Client: The target is an ABM domain-containing protein from leotiomyceta, possibly just one domain of it.

Target sequence: MSVEPYIILAIISPKLEKFDEVFGLLDGLIKGVKDKEPDCELFQAHREVNLQSGPEEIFMIERFKDIEAVVFHQKNPAFLAFGEAVTKGNLLTKPLFIKVIQPVKGFARA

Starting minibinder: MKYEELMERVKRVVDEVKEMGDPNAIVQLSQLINALDNAELMVEKVAEKNGLDAEEAVEVVREHKEEIREFLFEEMDKVAEELKQ

The two are predicted to dock like this:
């Protein structure tokens, strides 16, 4: 049975004065994913290196073995806690931007 | 408004999301779950598809947050099963 990975590309858009708070919340999220999600193959937060006007955004690149791993991620208490903190605190300028994608061209080195 | 009335409207939104027929449905359901931490936002998302008395609906969401979350988790599982076909 051939199962293709799911890549989630997400953009987190903190309010200007809330960047450090949101960035700090990622530590708990990343730890919870690393500890509880063996089928999450990659989970990285990226900062922009080419400054733009407006508040800095955080880019998540996440890889999941299959669709079950994606669902399991949505139910992880660490993920729910991140969502709760962000929503109750009104920490973002806009909703999370999320795209579910799969590789179609290119390569990855071993 | 009673919980049953709210849930009928929530189910309509869920049904529309599930009609997408792709993994984005799981993401949309997850966003509804995240909205439960702000009952006004949850009601806003539901009201876009339905007519609601917002003040009464917000109270019902707050009182039944866990039940609504469990329902949305179950719907995610169904979407994942359908995608495996």
């Amino acid at each position: 049975m051939s199962v293709e990975p799911y890549i989630i590309l997400a953009i987190i858009s903190p309010k200007l004065e809330k960047f450090d708070e949101v960035f700090g919340l990622l530590d708990g999220l990343i730890k919870g994913v690393k500890d509880k999600e063996p089928d999450c193959e990659l989970f990285q937060a990226h900062r922009e290196v080419n400054l733009q006007s407006g508040p800095e955004e955080i880019f998540m690149i996440e890889r999941f073995k299959d669709i079950e791993a994606v669902v399991f991620h949505q139910k992880n208490p660490a993920f729910l806690a991140f969502g709760e903190a962000v929503t109750k605190g009104n920490l973002l300028t806009k909703p999370l931007f999320i795209k579910v994608i799969q590789p179609v061209k290119g390569f990855a080195r071993a | 408004m009673k919980y049953e009335e709210l849930m009928e409207r929530v189910k309509r939104v869920v049904d529309e999301v599930k009609e997408m027929g792709d993994p984005n449905a799981i993401v949309q359901l997850s966003q509804l779950i995240n909205a439960l931490d702000n009952a006004e936002l949850m009601v806003e998302k539901v009201a876009e598809k339905n007519g609601l008395d917002a003040e009464e609906a917000v109270e019902v969401v707050r009182e039944h947050k866990e039940e609504i979350r469990e329902f949305l988790f179950e719907e995610m599982d169904k979407v994942a099963e359908e995608l495996k076909q």

What is the site like?

Consultant: The binder's helices 2 and 4 cover a largely nonpolar target patch, including helical Ile67, Val71 and Leu80 and the strand residues Tyr6, Ile98 and Val100. The target's Glu68, Gln74 and Lys75 offer polar partners. Every structure and outcome here is computed, so effects on binding are informed guesses rather than measurements.

Client: Is the binder predicted to bind better with I26L/M42L?

Consultant: No, worse. In helix 2, Leu26 touches the target's Ile67 and Val71 as Ile26 does, while position 42 in helix 3 has no lasting target contact either way. The binder's Pro23 loses the target's Tyr6, and its Ala80 loses Ile67. The fit may shift, but neither mutation can be singled out.

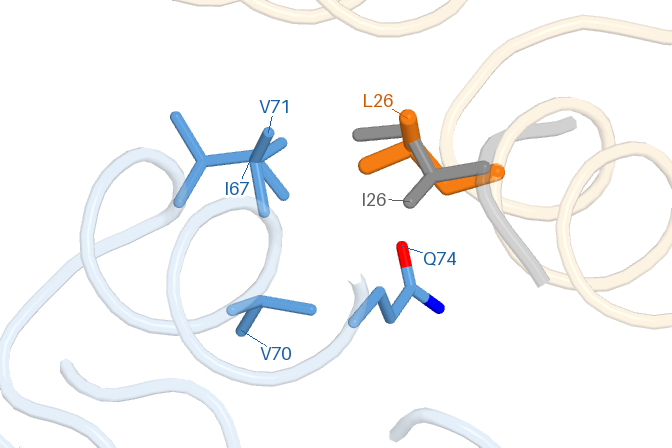
I26L near the target's Ile67, Val70, Val71 and Gln74, with the old side chain gray, the new one orange and target residues blue. Dashes in these pictures mark polar contacts in a single prediction; some don't hold up in repeat predictions, and the text doesn't count them.

Client: Is F73Y an upgrade over the template, our best design so far?

Consultant: No, it's a large predicted downgrade. Phe73 in helix 4 lies against the target's Lys75 and Leu80, whereas tyrosine keeps only Lys75. The added hydroxyl probably suits this snug, greasy spot poorly.

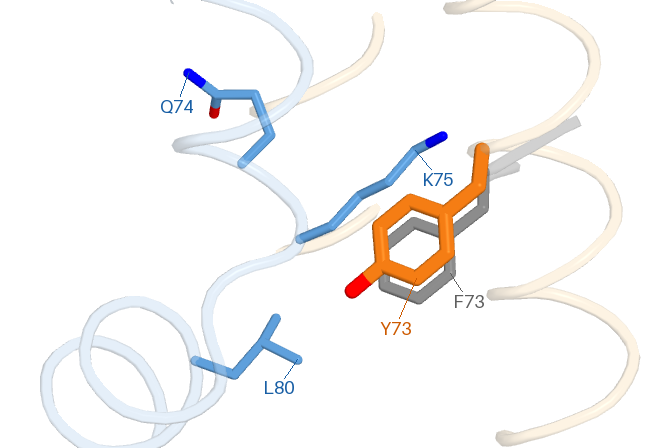
F73Y with the target's Gln74, Lys75 and Leu80.

Client: True or false: V27D strengthens binding.

Consultant: False; predicted binding gets much weaker. Val27 in helix 2 rests on the target's Ile98, and with aspartate no reliable complex emerges. Burying a charge against a hydrocarbon side chain is probably too costly.

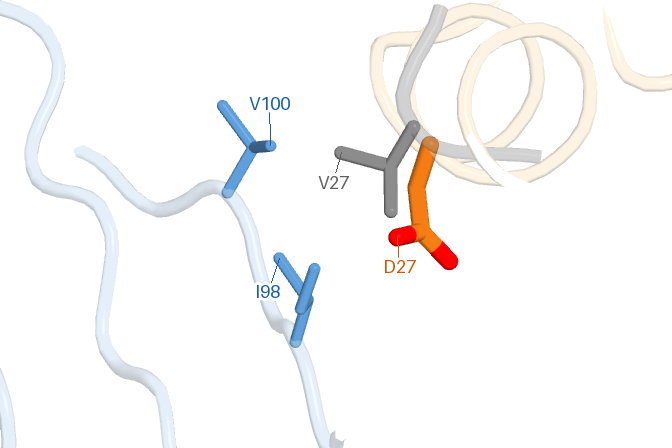
V27D with the target's Ile98 and Val100.

Client: Does the binder do better with A80L?

Consultant: No, far worse in the prediction. The binder's Ala80, in helix 4, sits against the target's Ile67, and leucine leaves the binder's placement uncertain. There seems to be room only for something small.

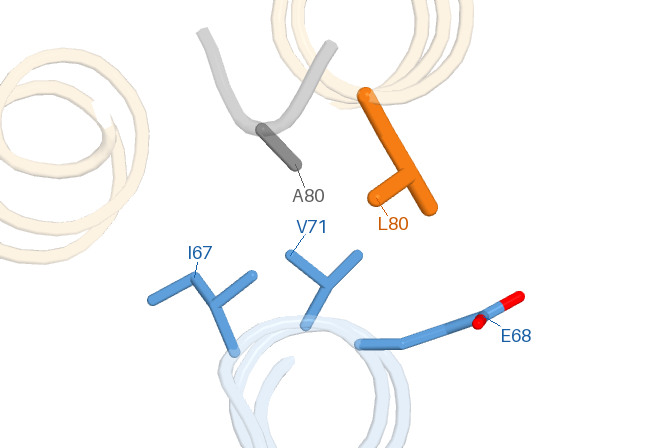
A80L with the target's Ile67, Glu68 and Val71.

Client: Is N34F an upgrade?

Consultant: Yes, a predicted upgrade, and it becomes the template. Asn34 in helix 2 only grazes the target's Phe79, Gly83 and Thr87. Phenylalanine settles against Phe79, Leu80, Gly83 and Leu96, and the binder's Ile26 picks up the target's Gln74. Since glycine has no side chain, Gly83 plausibly leaves a nonpolar hollow for the ring.

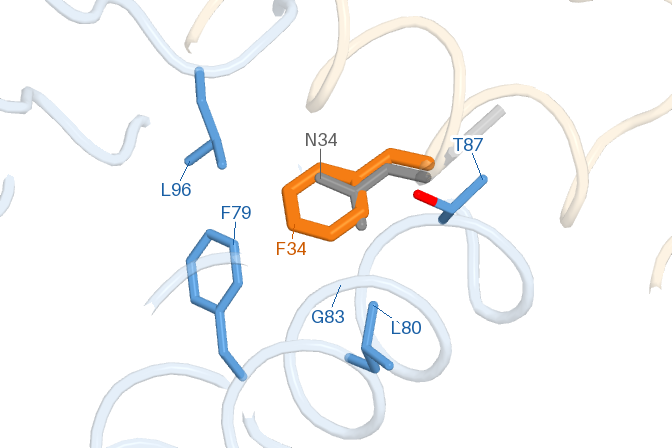
N34F with the target's Phe79, Leu80, Gly83, Thr87 and Leu96.

Client: True or false: P23Y/F34I strengthens binding.

Consultant: False; modelled binding weakens sharply. Pro23 in helix 2 touches the target's Tyr6, Ile67 and Val100; tyrosine keeps only Tyr6, adding a hydrogen bond to it. Ile34 retains just Phe79 of the ring's partners. Both positions lose nonpolar contact, so either or both may be responsible.

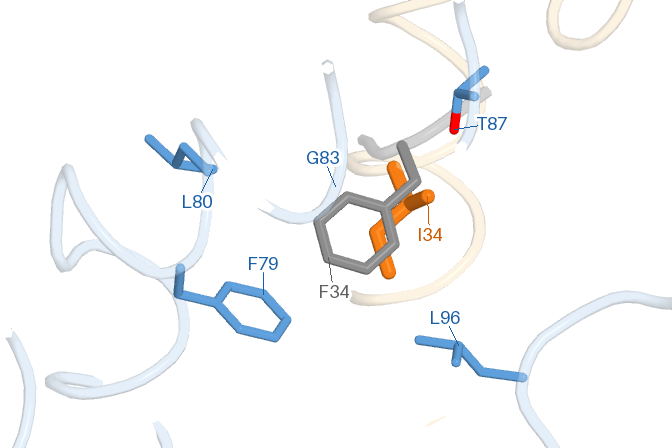
F34I with the target's Phe79, Leu80, Gly83, Thr87 and Leu96.

Client: Does the binder bind better with I33V/M42F?

Consultant: Yes, it is predicted to, and both mutations join the template. Position 33 in helix 2 only brushes the target's Leu80 before and after, and position 42 still has no stable target contact. The binder's Ile26 even loses Gln74. The contacts don't explain the gain; altered packing within the binder is one possibility.

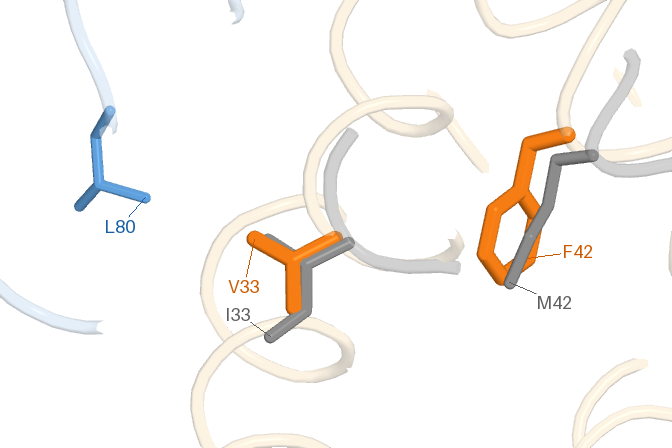
I33V/M42F with the target's Leu80.

Client: Is R12K an upgrade over that template?

Consultant: No, it's a sideways move in the prediction, so Arg12 stays. Neither side chain engages the target from helix 1, and the positive charge is conserved.

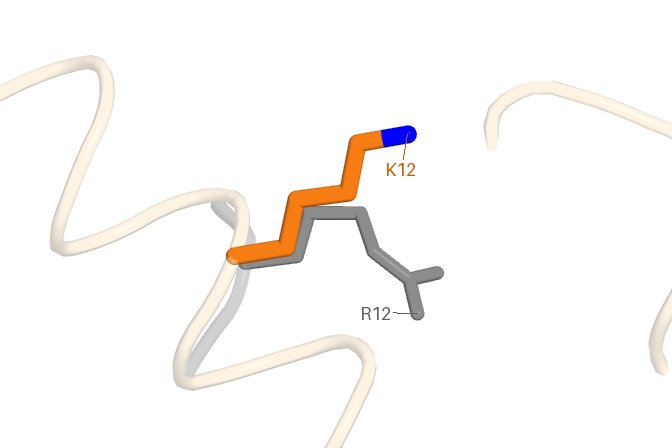
R12K, with no target residue near enough to draw.

Client: True or false: F73R strengthens binding.

Consultant: False; expected binding falls steeply, with no dependable docking. Arginine replaces the ring that contacts the target's Leu80 and Lys75, and its charge probably suits neither the nonpolar leucine nor the positive lysine.

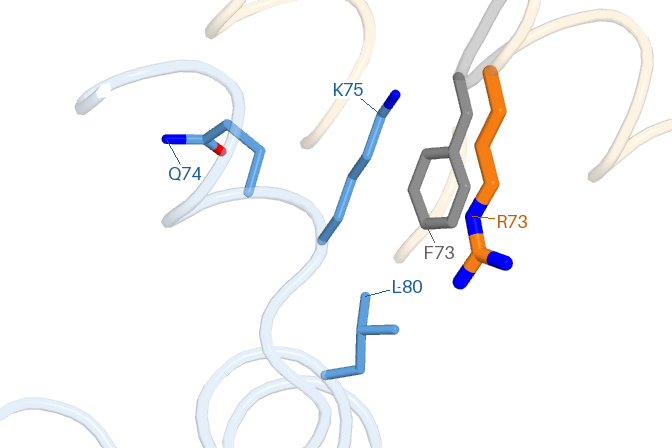
F73R with the target's Gln74, Lys75 and Leu80.

Client: Does the binder bind better with F34M?

Consultant: No, predicted binding is worse. Methionine reaches the target's Phe79, Gly83 and Leu96, just as Phe34 does in the current template. The contacts alone don't account for the loss, though a slender, flexible chain may fill the hollow less firmly.

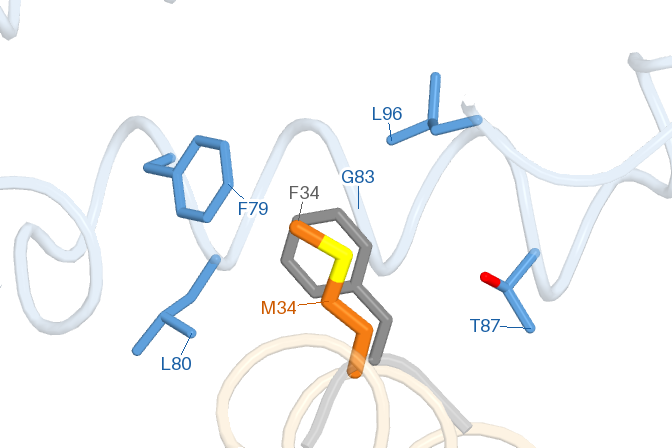
F34M with the target's Phe79, Leu80, Gly83, Thr87 and Leu96.

Client: Is P23M an upgrade?

Consultant: No, it's predicted to be about level, so proline stays. Methionine keeps the target's Tyr6, Ile67 and Val100. Elsewhere, the binder's Arg69 and Lys84 gain the target's Leu80 and Ile67 respectively, while its Ile26 and Ser30 lose packing. Those changes may cancel out.

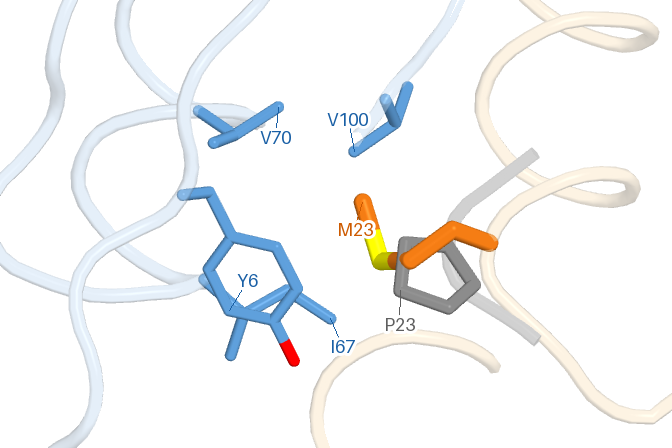
P23M with the target's Tyr6, Ile67, Val70 and Val100.

Client: True or false: F34L strengthens binding.

Consultant: False; computed binding is essentially unchanged, and Phe34 remains. Leucine holds the target's Phe79 and trades Gly83 and Leu96 for Leu80. A suitably shaped nonpolar group apparently serves here without being aromatic.

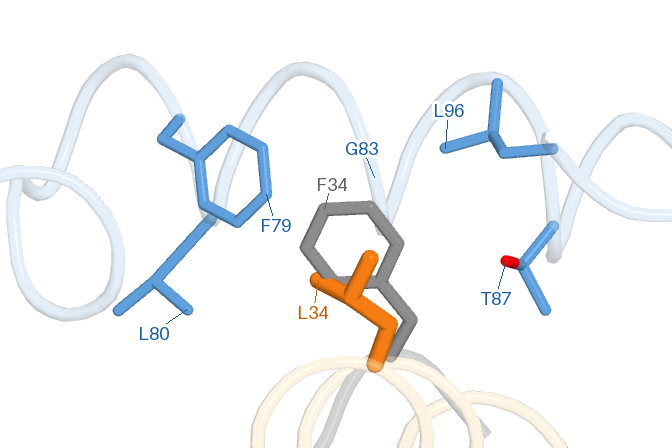
F34L with the target's Phe79, Leu80, Gly83, Thr87 and Leu96.

Client: Does the binder bind better with F73Y/D77F?

Consultant: No, the prediction is far worse, with no trustworthy arrangement of the two proteins. These helix 4 mutations alter the ring beside the target's Leu80 and remove Asp77's salt bridge to the target's Lys75. F73Y is already damaging alone, so the bridge's own worth remains unclear.

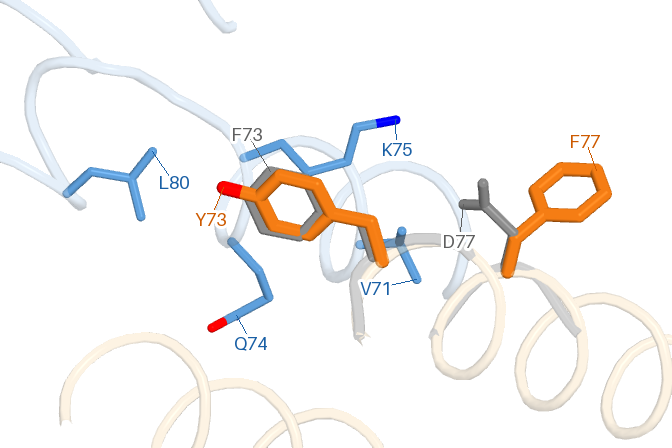
F73Y/D77F with the target's Val71, Gln74, Lys75 and Leu80.

Client: Is P23T/I26L an upgrade?

Consultant: No, a predicted sideways move, and the template stands. Thr23 keeps the target's Tyr6 and Val100 but loses Ile67. Leu26 keeps Ile67 and Val71 and adds a backbone hydrogen bond with the target's Gln74. Meanwhile the binder's Ser30 loses its bond to Gln74, and Phe34 loses the target's Leu96. Gains and losses seem to balance.

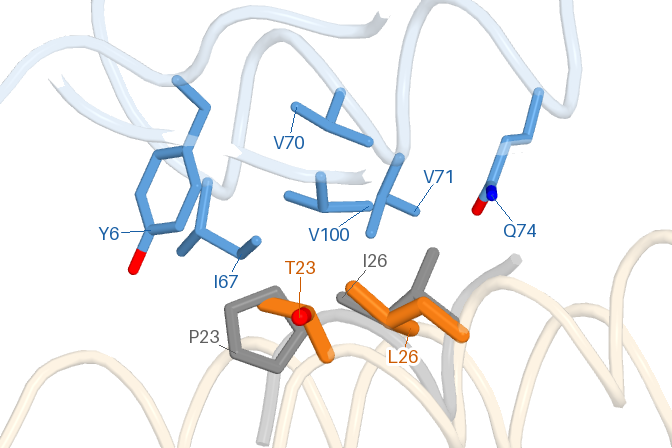
P23T/I26L with the target's Tyr6, Ile67, Val70, Val71, Gln74 and Val100.

Client: True or false: S30G strengthens binding.

Consultant: True, predicted binding improves, and Gly30 enters the template. Ser30 in helix 2 touches and hydrogen-bonds to the target's Gln74, which glycine scarcely reaches. However, the binder's Asn24 and Val27 now meet the target's Val100, with Asn24 also hydrogen-bonding to its backbone. Glycine usually destabilizes helices, but dropping the side chain may let this one settle closer to the strand.

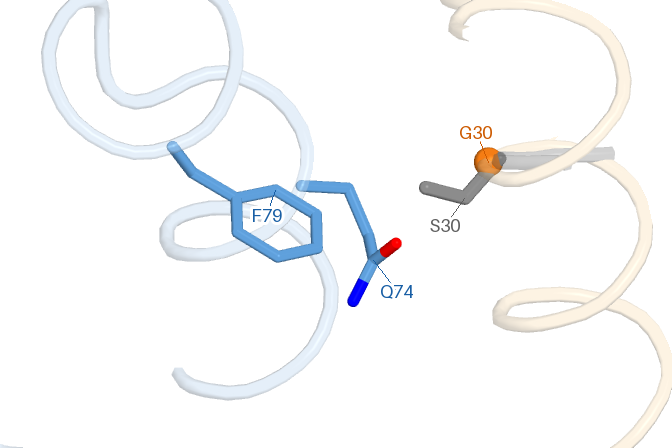
S30G with the target's Gln74 and Phe79.

Client: Does the binder bind better with L83M?

Consultant: No, it's predicted to be worse. Near the end of helix 4, both side chains touch the target's Ile67. With methionine, though, the binder's Asn24 loses the target's Val100, and its Lys84 loses Ile67. Leucine's branched shape may seat both helices better.

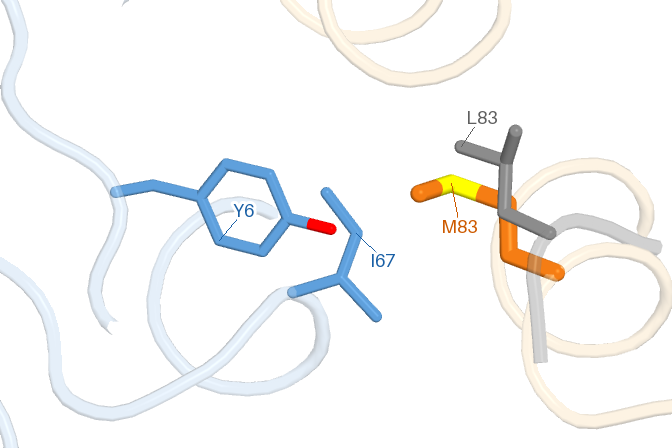
L83M with the target's Tyr6 and Ile67.

Client: Is F73V an upgrade?

Consultant: No, it's a severe predicted downgrade, and no convincing complex forms. Valine is nonpolar but probably too short to span the target's Lys75 and Leu80. Taken with tyrosine and arginine, this suggests the spot needs both reach and a wholly nonpolar side chain.

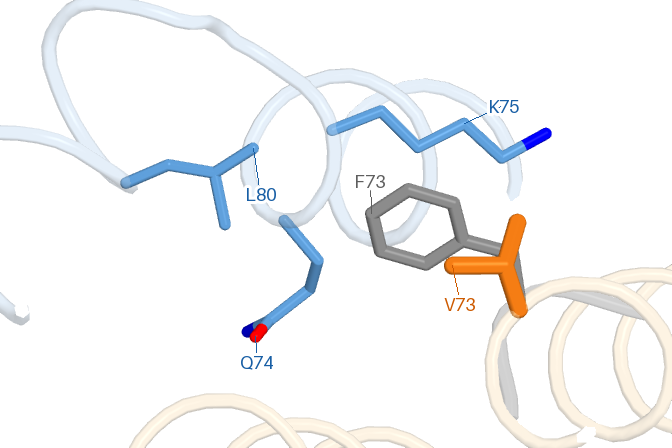
F73V with the target's Gln74, Lys75 and Leu80.

Client: Which design comes out best overall?

Consultant: The one carrying S30G/I33V/N34F/M42F. It is predicted to bind far better than the start, with a confidently modelled interface.

Final sequence: MKYEELMERVKRVVDEVKEMGDPNAIVQLGQLVFALDNAELFVEKVAEKNGLDAEEAVEVVREHKEEIREFLFEEMDKVAEELKQ

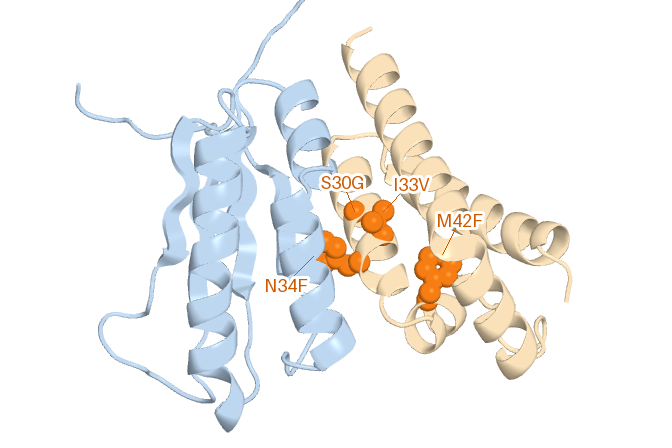
The final complex, with the target pale blue, the binder pale orange and side chains that differ from the start as orange spheres.

Client: So what does this target want from a binder?

Consultant: The predictions favor closely fitted nonpolar contacts from helices 2 and 4. Binder position 73 wants phenylalanine against the target's Lys75 and Leu80, and position 34 wants phenylalanine or leucine by the target's Phe79. Val27 suits the target's Ile98, while Ile26, a small Ala80 and Leu83 gather around its Ile67. Position 23 accepts proline or methionine, and position 30 does better as glycine than serine. Val33 and Phe42 are favored as a pair, for unclear reasons.

The binder's Asp77 and Lys84 form modelled salt bridges with the target's Lys75 and Glu68, though their individual value is untested. The predictions argue against aspartate at 27, leucine's bulk at 80, methionine at 34 or 83, and tyrosine, arginine or valine at 73.